# Designing a minibinder against a MarR family regulator

The binder covers a patch of strands and adjoining helical surface on its target, a bacterial MarR family EPS-associated transcriptional regulator. All structures here are computed, and every effect on binding is judged from a predicted interface, not measured.

Target sequence: MIEYKIIKEIERNGAHTQRSLAETLNVSLGRINYIMAGFIKIGAIQAKKVRDHHDKIRWRYYLTTKGIAEKMRLAQEYFALLSSEYDEVKRDLQVLENLNK

Starting binder, 70 residues: MIELSLRLTAENFAKLAKELDEDVLLSFRFDDDGSKAELILVADSEEEFEEYRKLAEKYAKHGIEIVENQ

Initially, Leu26 on the binder's second strand forms a backbone hydrogen bond with target Leu63 and rests against target Leu63, Thr64, Thr65 and Ile68. The preceding loop bonds to target Thr65 and Lys66. Each design substitutes binder residues in the current lead, the best design so far.

## Glu3 to Gln, Leu25 to Ile, Leu26 to Val

How does binding shift, if at all, with these substitutions?

Result: Predicted binding shifts downward. No reliable pose emerges, so new contacts are unknown. Both leucines touch the target in the starting design, and reshaping them may spoil the fit, but no substitution is isolated.

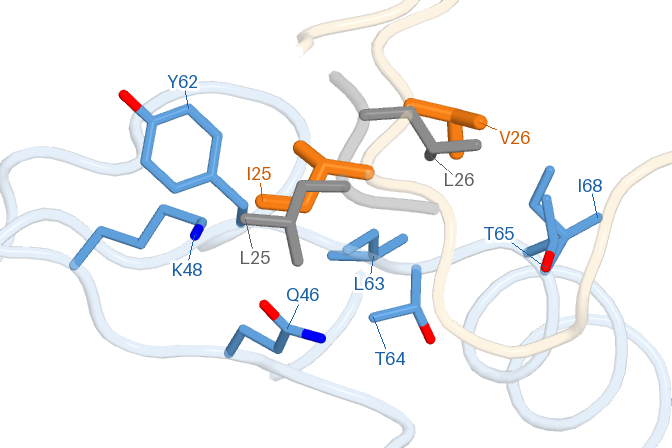
Leu26 to Val and Leu25 to Ile near target Tyr62 and Ile68, with old side chains gray, new ones orange and target residues blue. These views use one predicted model apiece and draw its polar contacts as dashes; some don't hold up in repeat predictions, and the text doesn't count them.

## Glu3 to Tyr, Val24 to Thr, Leu26 to Phe

What consequence does this combination have for binding?

Result: Modelled binding becomes weaker, so the starting design stays. Binder Val24 and Leu26 originally bond to the target's backbone, but this variant's placement is too uncertain to show what changes.

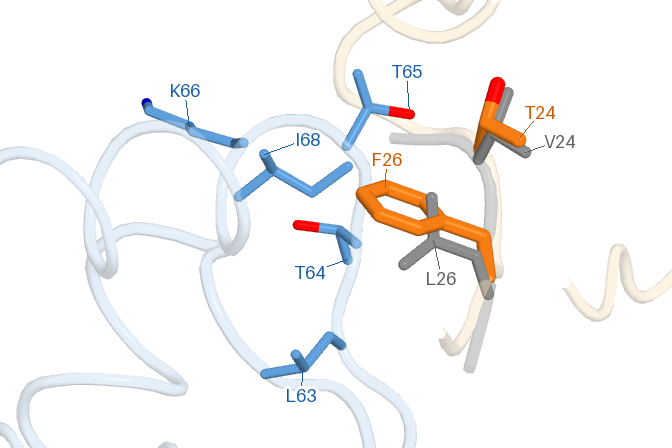
Leu26 to Phe and Val24 to Thr, overlaid on the earlier pose near target Leu63 and Thr65.

## Leu25 to Ala

Is this an affinity-maturing substitution?

Result: Yes, it matures predicted affinity and gives a new lead. Leucine touches target Gln46, Lys48 and Tyr62; alanine keeps only Tyr62. Binder Phe28 leaves target Lys71, but backbone hydrogen bonds appear from binder Asp23 to target Gln46 and from Phe28 to target Glu11. The smaller side chain may let the strand settle closer.

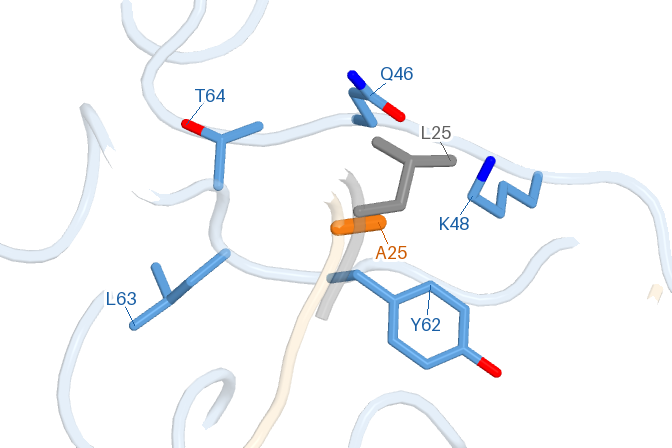
Leu25 to Ala beside target Gln46, Lys48 and Tyr62.

## Asn12 to Asp, Glu22 to Gly, Gln70 to Asn

Is this design predicted to improve on the current lead?

Result: No, it is roughly equal and is set aside. Like glutamate, binder Gly22 bonds to target Thr65 and Lys66 through its backbone, which needs no side chain. Binder Asp12 and Asn70 make no lasting contact.

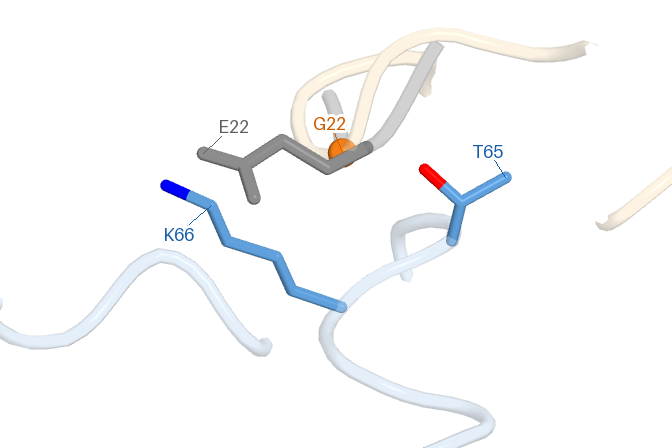
Glu22 to Gly beside target Thr65 and Lys66.

## Met1 to Pro, Glu22 to Gln, Leu26 to Asp

Do these substitutions disrupt association with the target?

Result: Yes, predicted association is severely disrupted, and no dependable pose remains. Aspartate brings a charge where binder Leu26 meets target Leu63 and Ile68, a plausible penalty. Replacing binder Met1, which touches target Lys48, Val50 and Tyr62, may also matter.

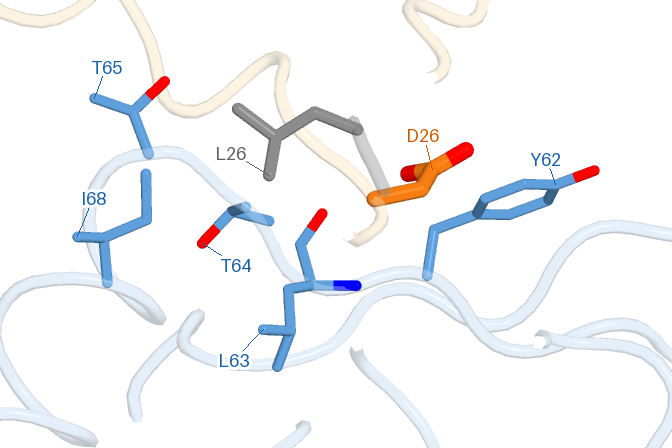
Leu26 to Asp, overlaid on the earlier pose near target Leu63 and Ile68.

## Ala25 to Lys

True or false: this variant binds less tightly than the current lead.

Result: True, it is predicted to bind far less tightly. It cannot be placed reliably, but a long, charged lysine probably fits poorly where alanine meets target Tyr62, near the target's positive Lys48.

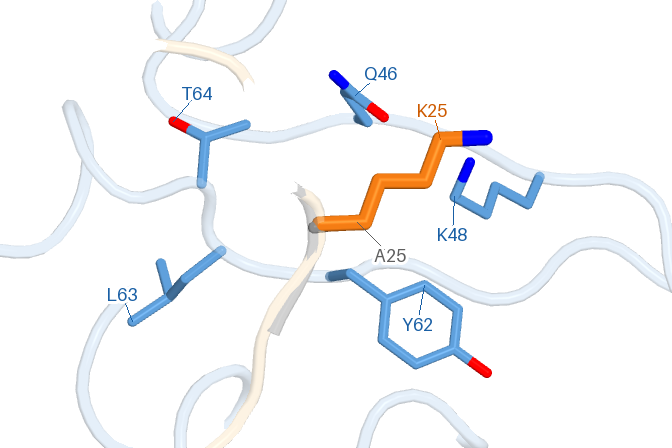
Ala25 to Lys, overlaid on the earlier pose near target Lys48 and Tyr62.

## Phe28 to Ala

Which way, if any, does binding shift?

Result: It shifts downward in the prediction. Phenylalanine lies against target Glu11, Leu63 and Ile68 and bonds to the Glu11 backbone, whereas alanine only grazes Glu11. Removing the ring probably leaves nonpolar surface uncovered.

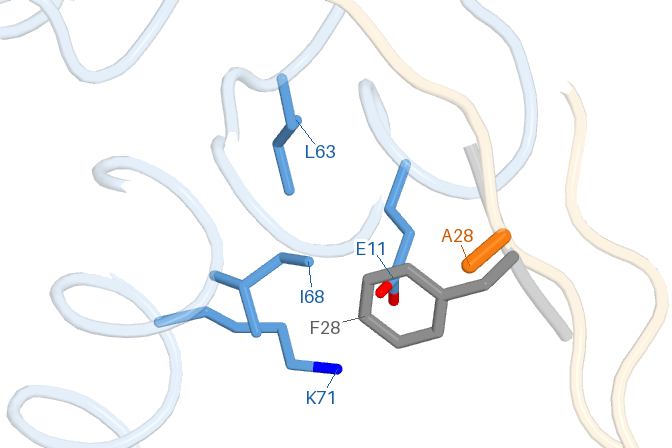
Phe28 to Ala near target Glu11, Leu63 and Ile68.

## Val42 to Ile

What does this substitution do to binding?

Result: Computed binding becomes stronger, and Ile42 joins Ala25 in the lead. Both valine and isoleucine reach from the binder's third strand to target Lys48 and Tyr62. The extra carbon may fill that space more snugly.

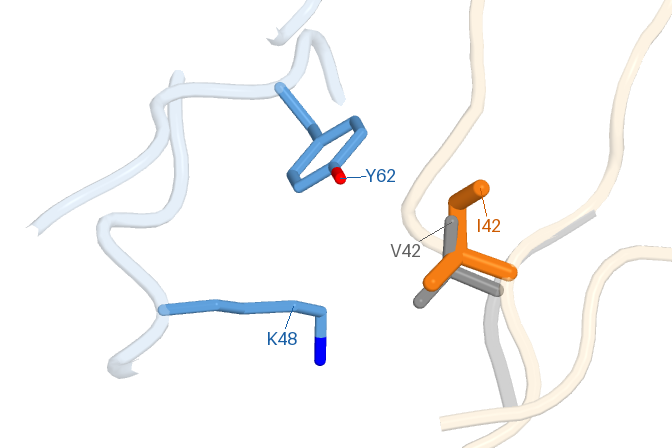
Val42 to Ile beside target Lys48 and Tyr62.

## Glu22 to Gly, Leu26 to Tyr, Phe28 to Ala, Phe30 to Tyr

Does this combination count as affinity maturation?

Result: Yes, predicted affinity rises, and all four carry forward. Binder Tyr26 keeps leucine's contacts and adds a hydrogen bond to target Glu11. Binder Tyr30 also bonds to Glu11, where phenylalanine has no stable contact; tyrosine hydroxyls suit a carboxylate. Binder Gly22 and Ala28 retain backbone bonds, and Arg29 gains a bond to the backbone of target Arg12.

Ala28, unfavorable alone, may now make room for Tyr26, though no single substitution can be credited.

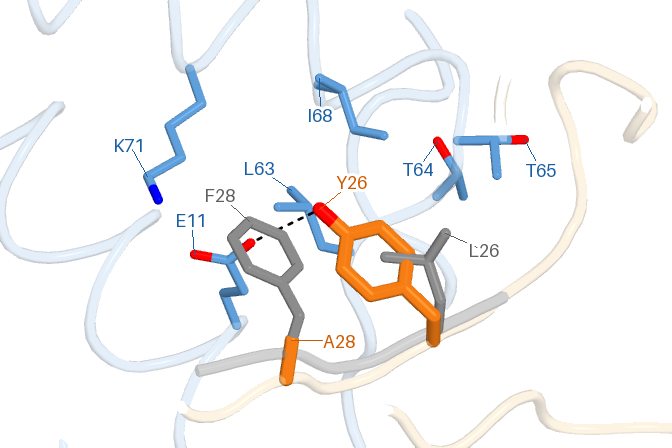
Leu26 to Tyr and Phe28 to Ala near target Glu11, Leu63 and Ile68.

## Ile42 to Tyr

Is this variant expected to be an improvement?

Result: No, it is about equal, so Ile42 stays. Tyrosine keeps target Tyr62 but loses Lys48, and binder Met1 leaves target Val50. The larger ring may offset those losses.

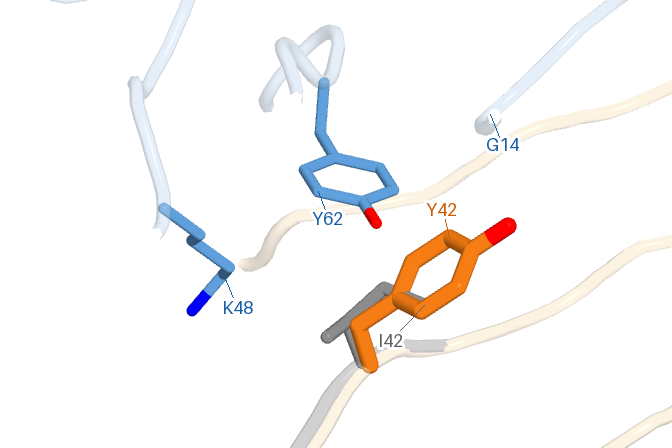
Ile42 to Tyr near target Gly14, Lys48 and Tyr62.

## Asn12 to Asp, Asp31 to Asn, Lys61 to Leu

Is association disrupted by these substitutions?

Result: No, modelled association is promoted, and this becomes the current lead. None of these positions steadily touches the target before or after, so contacts do not explain the gain.

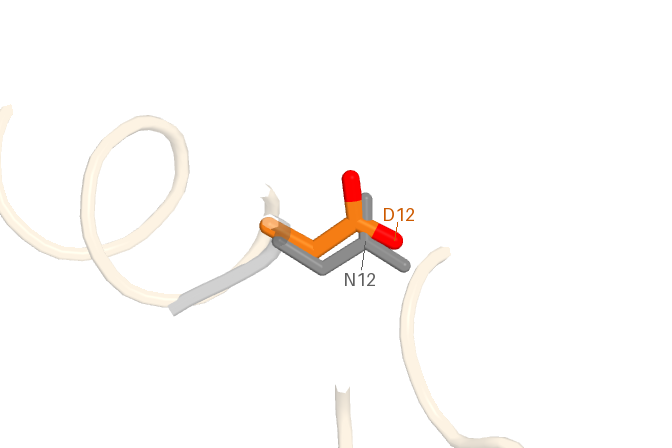
Asn12 to Asp, with no target residue close enough to draw.

## Leu6 to Met

True or false: this substitution loosens binding.

Result: False; predicted binding is roughly equal, and Leu6 stays. Neither side chain has a lasting target contact, although binder Ala28 loses its packing against target Glu11.

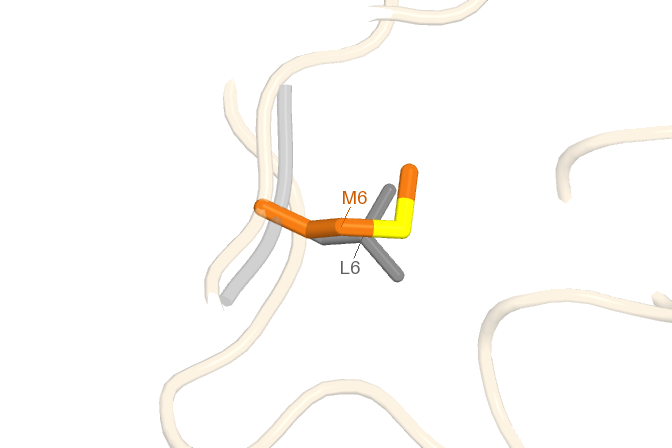
Leu6 to Met, with no target residue nearby.

## Ala28 to Gly

Does binding shift with this substitution?

Result: Computed binding shifts downward. Glycine keeps the backbone bond to target Glu11 but loses alanine's packing there, and binder Asp21 loses its bond to target Thr65. Glycine's flexibility may also unsettle the strand.

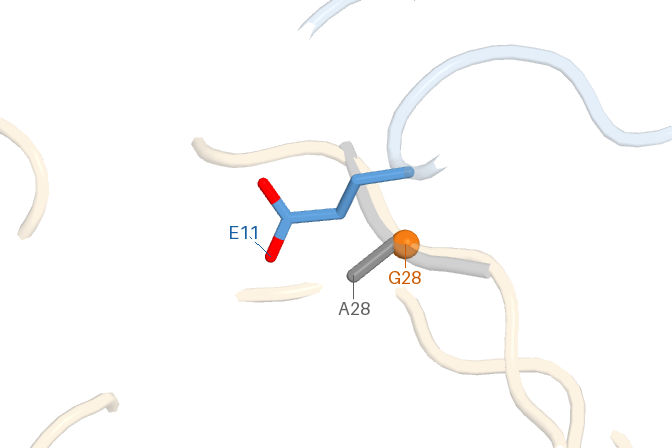
Ala28 to Gly beside target Glu11.

## Asp21 to Gly, Gly22 to Asp, Ala25 to Leu, Tyr26 to Leu

What follows for binding from this combination?

Result: Predicted binding becomes weaker. Binder Leu26 lacks tyrosine's bond to target Glu11. Binder Leu25 regains target Gln46 and Lys48, while binder Asp23 and Ile42 lose those respective partners. Both reversions are plausible causes, but neither is isolated.

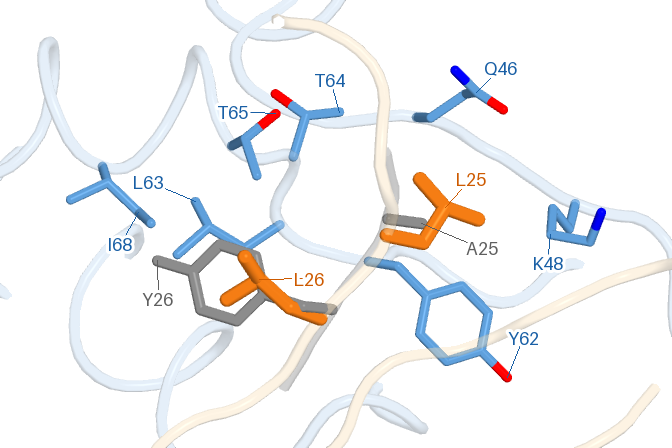
Tyr26 to Leu and Ala25 to Leu near target Gln46, Lys48, Tyr62 and Ile68.

## Glu3 to Tyr, Phe13 to Met, Ala25 to Gln, Gln70 to Ile

Do these substitutions mature affinity?

Result: No, they sharply erode predicted affinity and leave no trustworthy pose. In the current lead, Ala25 touches target Tyr62 and Gln70 contacts target Arg51. Crowding at position 25 would fit earlier designs, though the other substitutions may contribute.

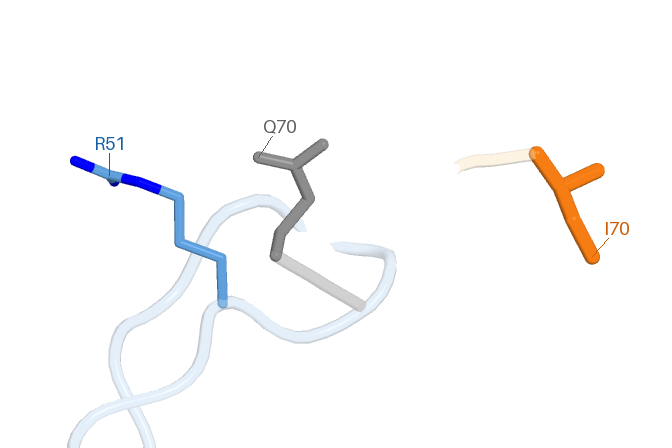
Gln70 to Ile, overlaid on the earlier pose beside target Arg51.

## Asp21 to Pro, Ser27 to Thr, Glu46 to Lys

Does the prediction put this design ahead of the current lead?

Result: Yes, it is an improvement, and all three are kept. Binder Ser27 only brushes target Glu11 and Gly14, whereas threonine, with its extra methyl, rests on target Tyr62. Binder Pro21 preserves the backbone bond to target Thr65 and may stiffen the loop. Binder position 46 has no steady contact either way. Their separate contributions are unknown.

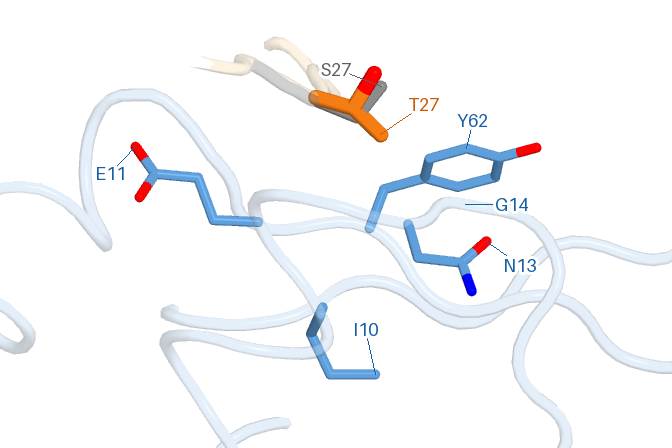
Ser27 to Thr near target Glu11, Gly14 and Tyr62.

## Tyr26 to Ser

Does this substitution disturb association?

Result: Yes, computed association is greatly disrupted. Serine keeps the backbone bond to target Leu63 but loses the ring's broad packing and its bond to target Glu11. Binder Ala28 also loses Glu11. Contacts gained elsewhere, including binder Tyr30 with target Lys71, apparently cannot compensate.

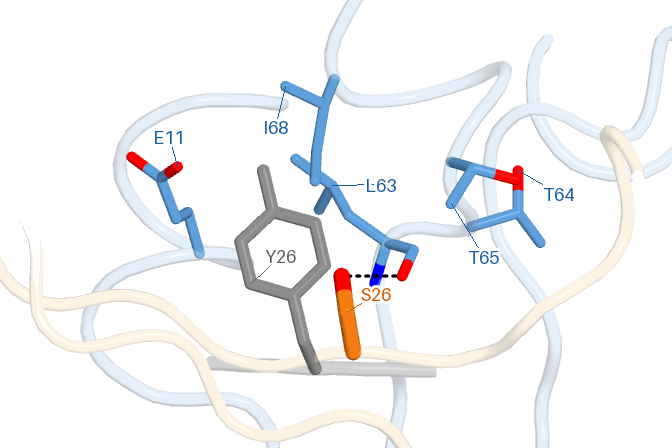
Tyr26 to Ser near target Glu11, Leu63 and Ile68.

## Gly22 to Gln

True or false: this design holds the target less tightly than the current lead.

Result: False; modelled binding is about the same, and Gly22 stays. Glutamine makes the same backbone bonds to target Thr65 and Lys66, suggesting that the side chain matters little.

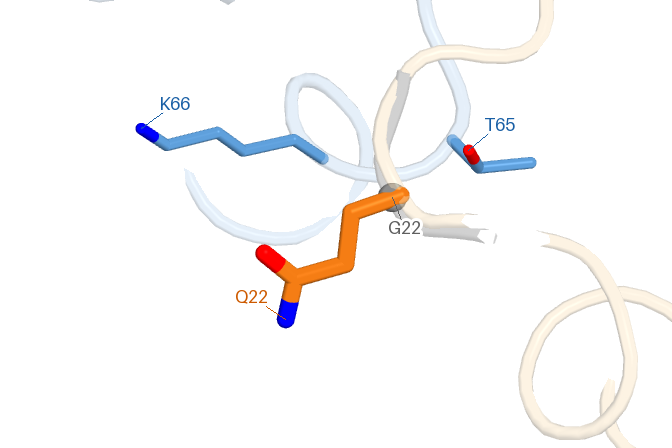
Gly22 to Gln beside target Thr65 and Lys66.

## What this target wants from a binder

The best design overall is the one that adds Pro21, Thr27 and Lys46. It has a confidently modelled interface and is predicted to bind far better than the start.

Final sequence: MIELSLRLTAEDFAKLAKELPGDVAYTARYNDDGSKAELILIADSKEEFEEYRKLAEKYALHGIEIVENQ

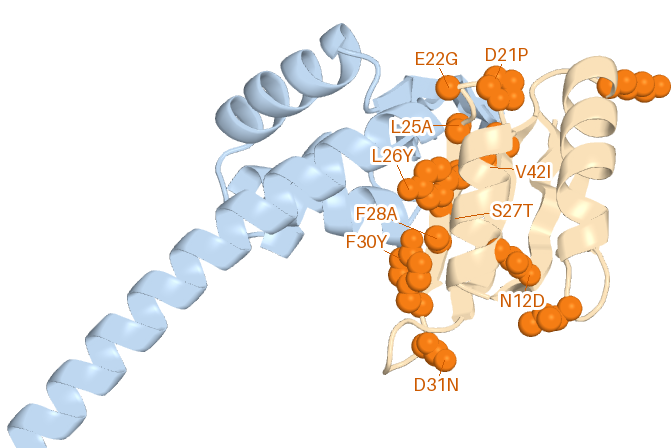
The final complex, with the target pale blue, the binder pale orange and substituted side chains as orange spheres.

The predictions favor a binder strand that bonds to the target's backbone at Leu63 and Glu11. Its central side chain is Tyr26, which covers target Leu63 and Ile68 and, with binder Tyr30, hydrogen bonds to target Glu11. Around it, they favor a small alanine at 25, and alanine over glycine at 28. Binder Thr27, introduced only in combination, adds packing on target Tyr62.

At binder position 42, isoleucine is preferred to valine, and tyrosine does about as well as isoleucine. Binder Met1 covers target Val50 and Tyr62, while binder Asp44 forms a salt bridge with target Lys48. The binder loop from 21 to 24 works through its backbone and accepts glycine or glutamine at 22.

The predictions argue against larger side chains at 25, especially lysine, against serine and probably aspartate at 26, and against removing the Phe28 ring with nothing to take its place.